Client: Which surface of the target, the C-terminal domain of Flavobacterium TonB, does this minibinder cover?

Target: MKKIALLLLVLTATFATAQTGADNRIFSNKEIDVLPVPENGVTLADHFKKNFKPKEKPAEPIKVSFVIEKGGVLRDIKVFGELPDATKKEAVRVIKLLPKWKPGSKGGKTVRVLYTATLNP

Starting binder: QEWAEQVVARFANNGGRFASEAMQEDVMLVYYRLRQALGEPDPEDEEEELIMSEAAMFRRLRALLRRAQQQ

Consultant: Mainly a sheet face bearing the target's K63, K78, F80, L114 and T116, plus nearby loops and helices. The binder's second helix lies across it, and the following loop pairs with the backbone of target V79. All structures and binding effects here are computed, not measured. Each mutant alters the template, the best binder so far.

Client: Which binds more strongly, F18->I + E21->R + R33->L + Q36->A or the template?

Consultant: The template, by prediction. R21 gains hydrogen bonds to target T116, but L33 and A36 give up a salt bridge to target E31 and hydrogen bonds to the backbone of target I26 and N24. Those polar anchors may matter.

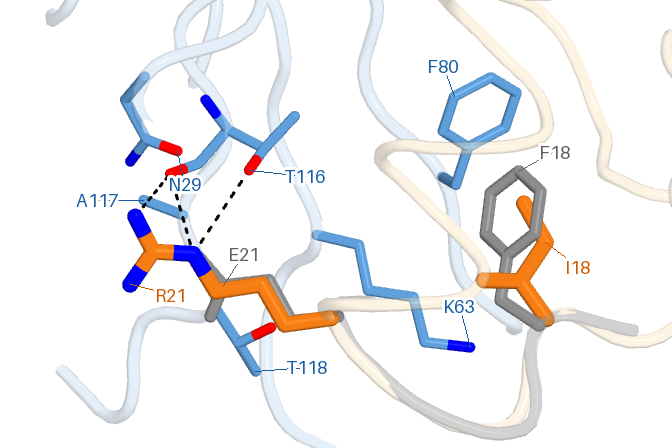
E21->R and F18->I near target K63, F80 and T116, with old side chains gray, new ones orange and target residues blue. These views use one predicted model apiece and draw its polar contacts as dashes; the text counts only contacts that most of the models share.

Client: Does F18->V + D45->E improve binding?

Consultant: No, predicted binding declines. E45 reaches target R75 and D76, but the small V18 loses the packing F18 had against target F80, probably the greater cost.

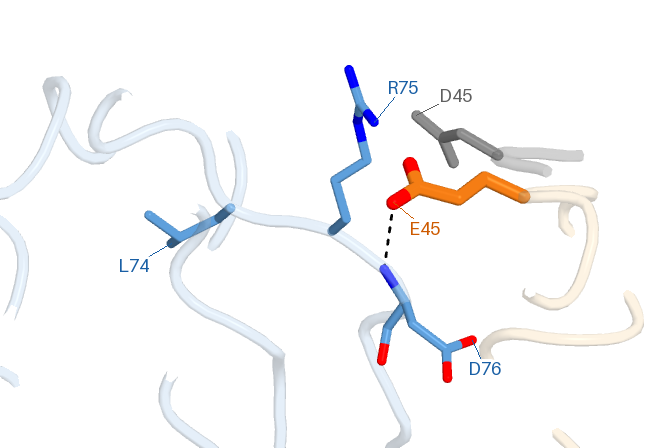
D45->E beside target R75 and D76.

Client: Should I expect a boost from F18->W + E21->V + Y32->W + E47->D?

Consultant: No, expect a decline. Both tryptophans keep most of the old contacts, but V21 leaves target A117, and the binder's M28 and M57 leave target K78. Larger rings may disturb the neighboring fit.

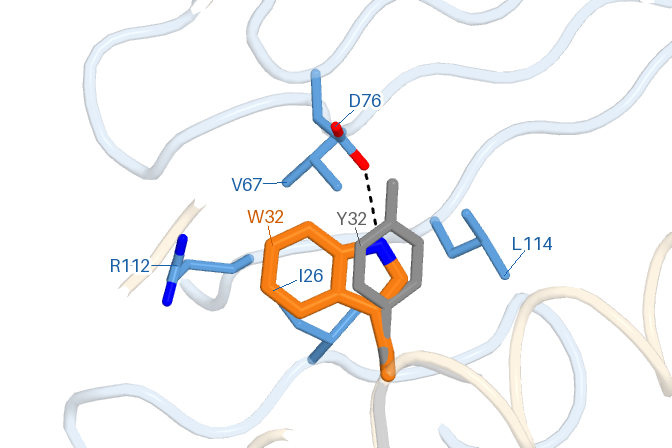
Y32->W among target I26, V67, D76 and L114.

Client: What is the net effect of Q24->L + Y32->K + M57->P?

Consultant: A large predicted loss, with no reliable binding arrangement to inspect. Lysine replaces the ring that rested on target I26, V67 and L114, and proline may distort the binder's third helix.

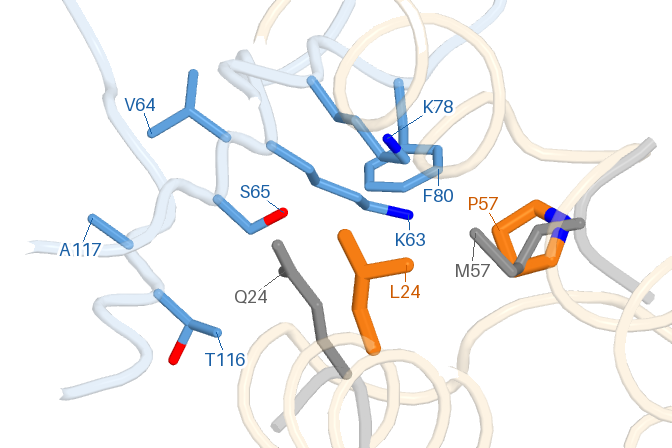
Q24->L and M57->P overlaid on the earlier pose near target K78, F80 and T116.

Client: How does Y32->D + R33->F + D45->Y rank?

Consultant: The template appears stronger. Y32 donated a hydrogen bond to target D76, whereas D32 puts a like charge there, plausibly repelling it. F33 loses the salt bridge to target E31, while Y45 gains a hydrogen bond to target R75.

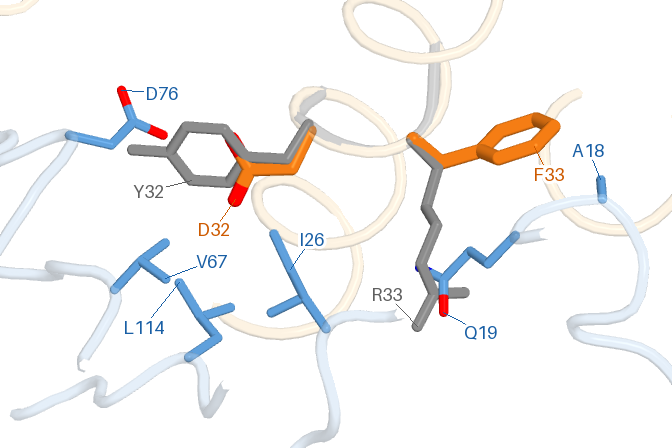
Y32->D and R33->F with target I26, V67 and D76.

Client: Is binding better with F18->K + E25->Q + Y31->M + E54->N?

Consultant: No, it is predicted to fall sharply. The binder shifts, and although Q25 still touches target T116, the other three lose their hold on target K63, K78 and F80. Stripping so much from one patch probably unseats it.

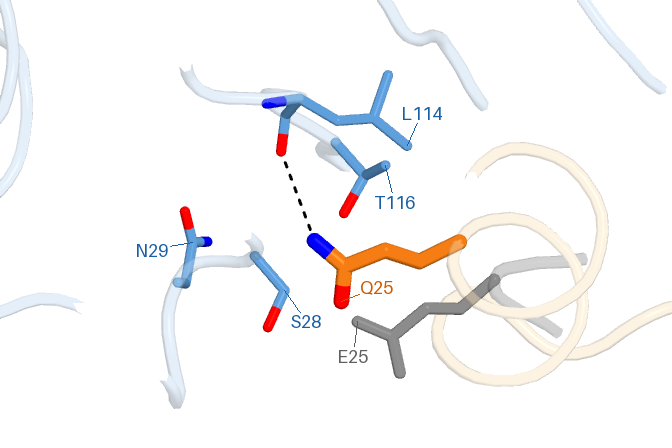
E25->Q near target S28 and T116.

Client: Is D26->Y + P43->E likely to help?

Consultant: No, expect weaker binding. The binder loses D26's salt bridge to target K30 and P43's packing against target D76, an acidic neighbor unlikely to welcome glutamate.

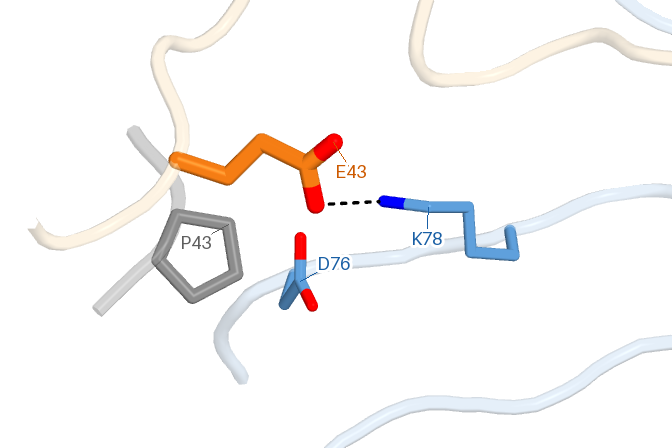
P43->E near target D76 and K78.

Client: What does F18->Q + L29->K + Y31->P + L50->F do overall?

Consultant: It brings a large predicted loss and no trustworthy pose. The original residues packed against target F80, L114, K78 and I77, respectively, and proline likely disrupts the main binding helix.

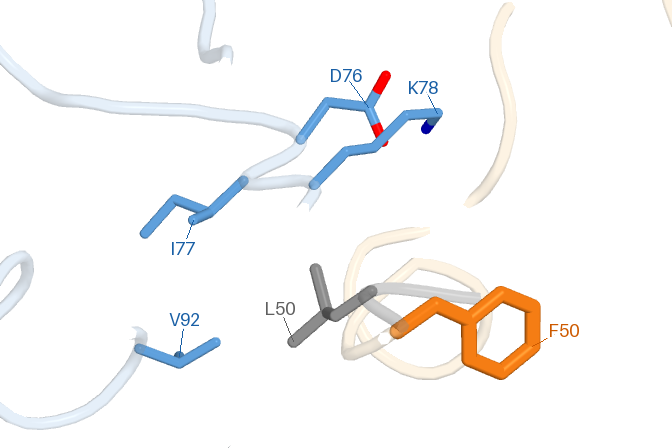
L50->F overlaid on the earlier pose near target I77 and V92.

Client: Which is stronger, M28->V + M57->R or the template?

Consultant: The template, by a wide predicted margin. Both methionines packed against target K78 and F80, and neither replacement keeps K78. Valine is probably too short, and arginine may be repelled by the lysine.

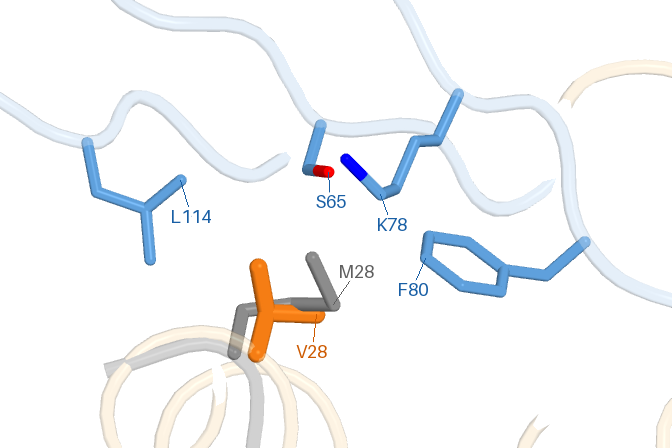
M28->V facing target K78, F80 and L114.

Client: Does E40->L + L50->Q bind better?

Consultant: Yes, predicted binding improves, making this the template. Q50 keeps the backbone bond to target V79 and packs against target V92 instead of I77, while the binder's E49 gains a salt bridge to target K78. The loop may sit better, though L40 could contribute without touching the target.

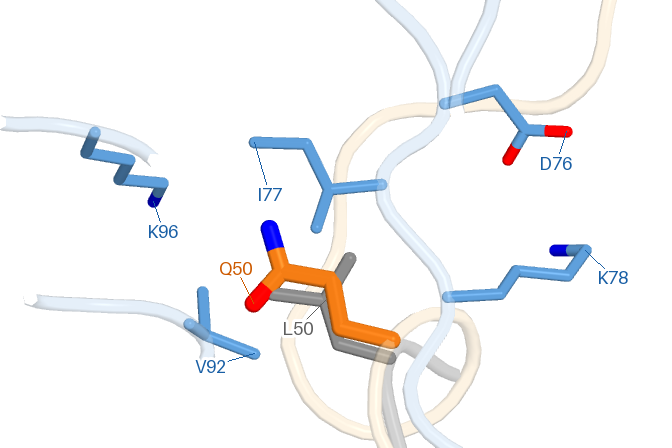
L50->Q near target I77, K78 and V92.

Client: Should Q24->R + R33->V + E44->V strengthen binding?

Consultant: No, expect a steep decline; the model finds no convincing pose. Valine cannot make R33's salt bridge to target E31, and R24 would bring positive charge near target K63.

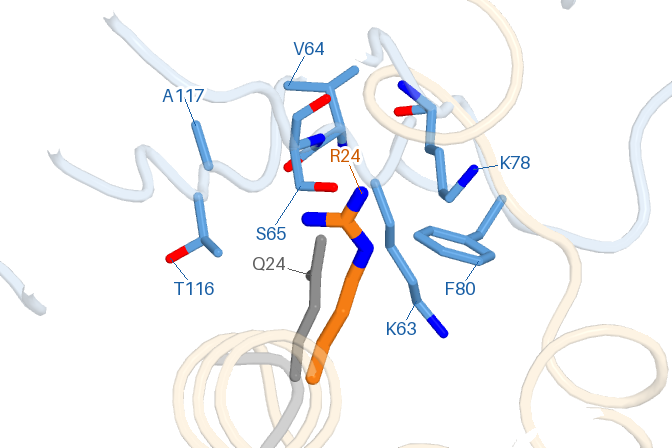
Q24->R overlaid on the earlier pose near target K63, V64 and T116.

Client: Where does D42->E + Q50->E + R60->E leave binding?

Consultant: At a predicted net loss. E42 keeps the salt bridge to target R112, E50 adds one to target K78, and E60 removes a like charge near that lysine. Packing against target V92 and K89 disappears, but the contacts don't clearly explain the decline.

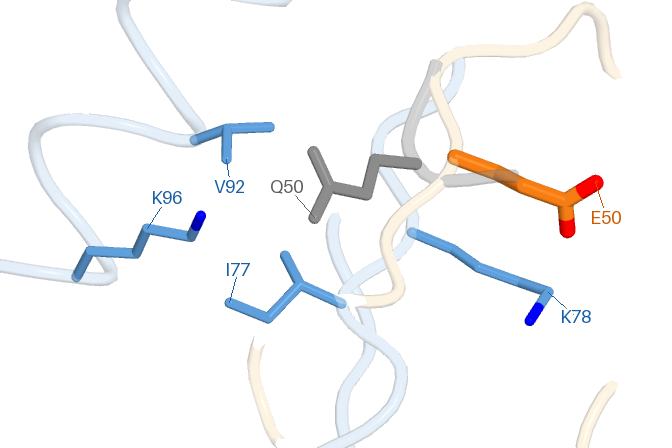
Q50->E near target I77, K78 and V92.

Client: How does F18->Y + R33->L + E54->Y compare with the template?

Consultant: It appears weaker. Both tyrosines pack against target F80, but the salt bridges from R33 to target E31 and from E54 to target K63 vanish. Ring packing seemingly cannot replace them.

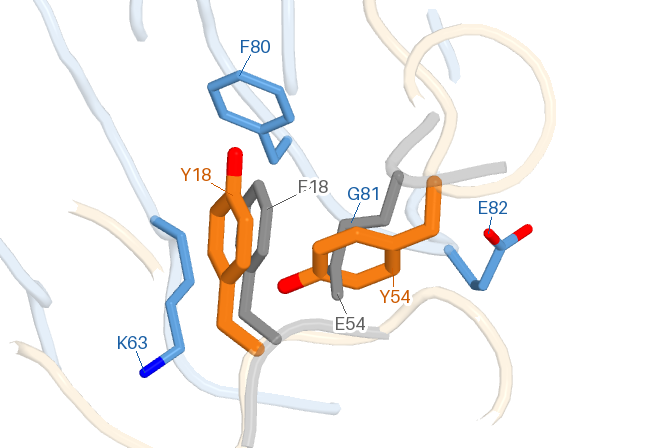
E54->Y and F18->Y around target K63 and F80.

Client: Is F18->V + Q24->W + E25->S + Q36->H an improvement?

Consultant: No, predicted binding drops greatly. W24 reaches target F80, while the binder's V18 and M28 lose it, perhaps partly through crowding. S25 drops a salt bridge to target K30, and H36 only grazes target N24.

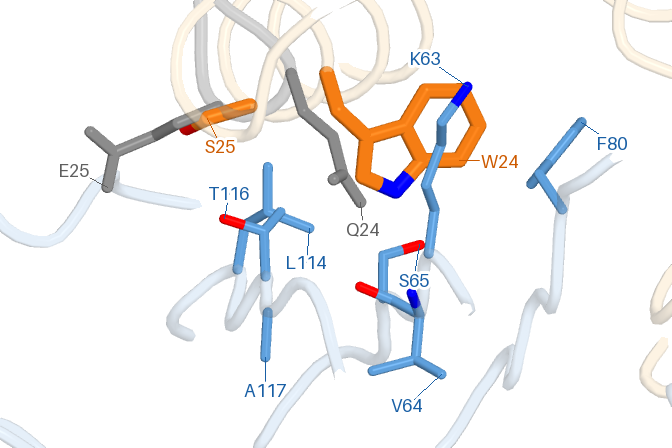
Q24->W and E25->S near target S65, F80 and T116.

Client: Can I expect more from I51->L + M57->F?

Consultant: No, expect about the same, so the template stays. L51 packs against target D85, K88 and K89 as isoleucine did, and F57 takes over methionine's contacts with target K78 and F80. Both sites seem to tolerate these hydrophobic swaps.

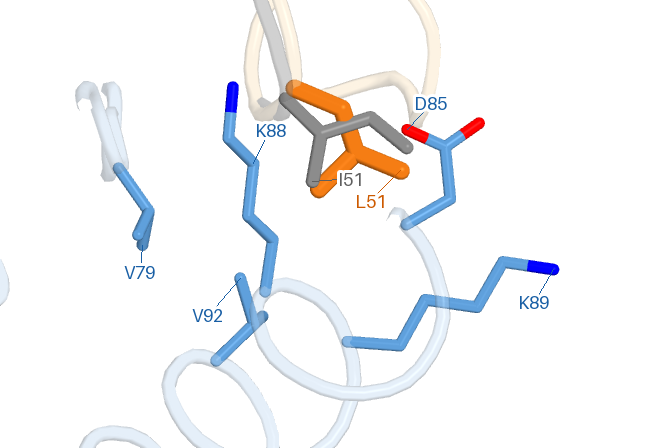
I51->L against target D85, K88 and K89.

Client: What is the balance for E46->T + I51->L + S53->T?

Consultant: A predicted net gain, and this becomes the template. L51 keeps the same partners, T46 makes no lasting contact, and T53 only brushes target F80, G81 and K88. The contacts leave this gain unexplained.

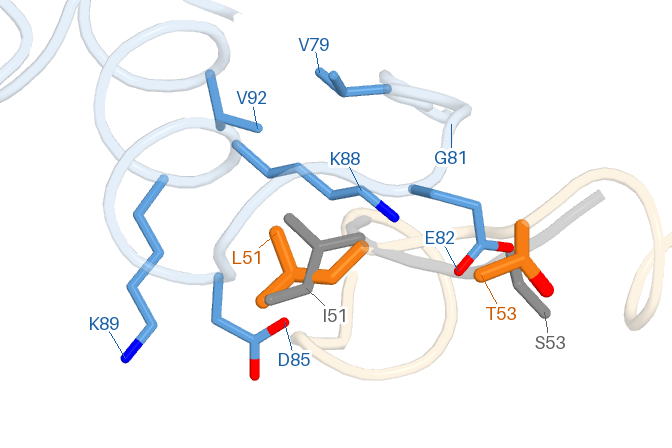
I51->L and S53->T near target G81, D85 and K88.

Client: How does A4->E + Q24->M + V30->A + M57->F rank?

Consultant: The mutant appears stronger and is kept. M24 trades a hydrogen bond to the backbone of target V64 for packing against target K63, keeping its contact with target T116. Flexible methionine may suit the lysine's hydrocarbon stem. F57 still covers target K78 and F80, while E4 and A30 make no steady contact. No single mutation can be credited.

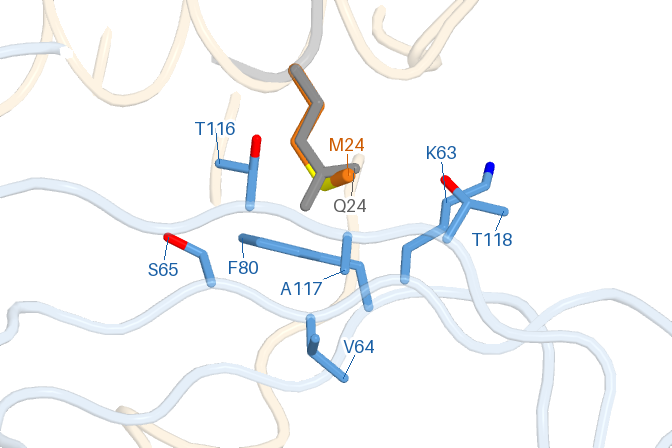
Q24->M near target K63, V64 and T116.

Client: Which design is best overall?

Consultant: That last one, predicted to bind far better than the start. It carries A4->E + Q24->M + V30->A + E40->L + E46->T + L50->Q + I51->L + S53->T + M57->F.

Final binder: QEWEEQVVARFANNGGRFASEAMMEDVMLAYYRLRQALGLPDPEDTEEEQLMTEAAFFRRLRALLRRAQQQ

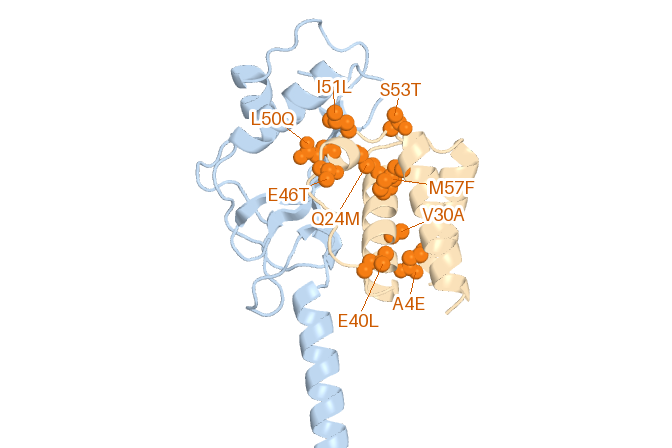
The final complex, with the target pale blue, the binder pale orange and side chains changed from the start as orange spheres.

Client: What does this target want from a binder?

Consultant: The predictions favor hydrophobic cover over target K78 and F80, supplied by the binder's F18, M28, Y31 and a methionine or phenylalanine at 57. They favor methionine at binder position 24, and tyrosine at 32, where it packs against target I26 and V67 and hydrogen-bonds to target D76. In the loop, Q50 pairs with the backbone of target V79, and leucine or isoleucine at 51 rests on the target helix. Around this core, they favor keeping the binder's R33 opposite target E31, E54 opposite target K63, and acidic residues facing target K30 and R112.

Since the mutations came in groups, each preference is an inference. The predictions argue against prolines within the binding helices, small residues at binder positions 18 and 28, a charge at 32, and trading salt bridges for hydrophobic bulk.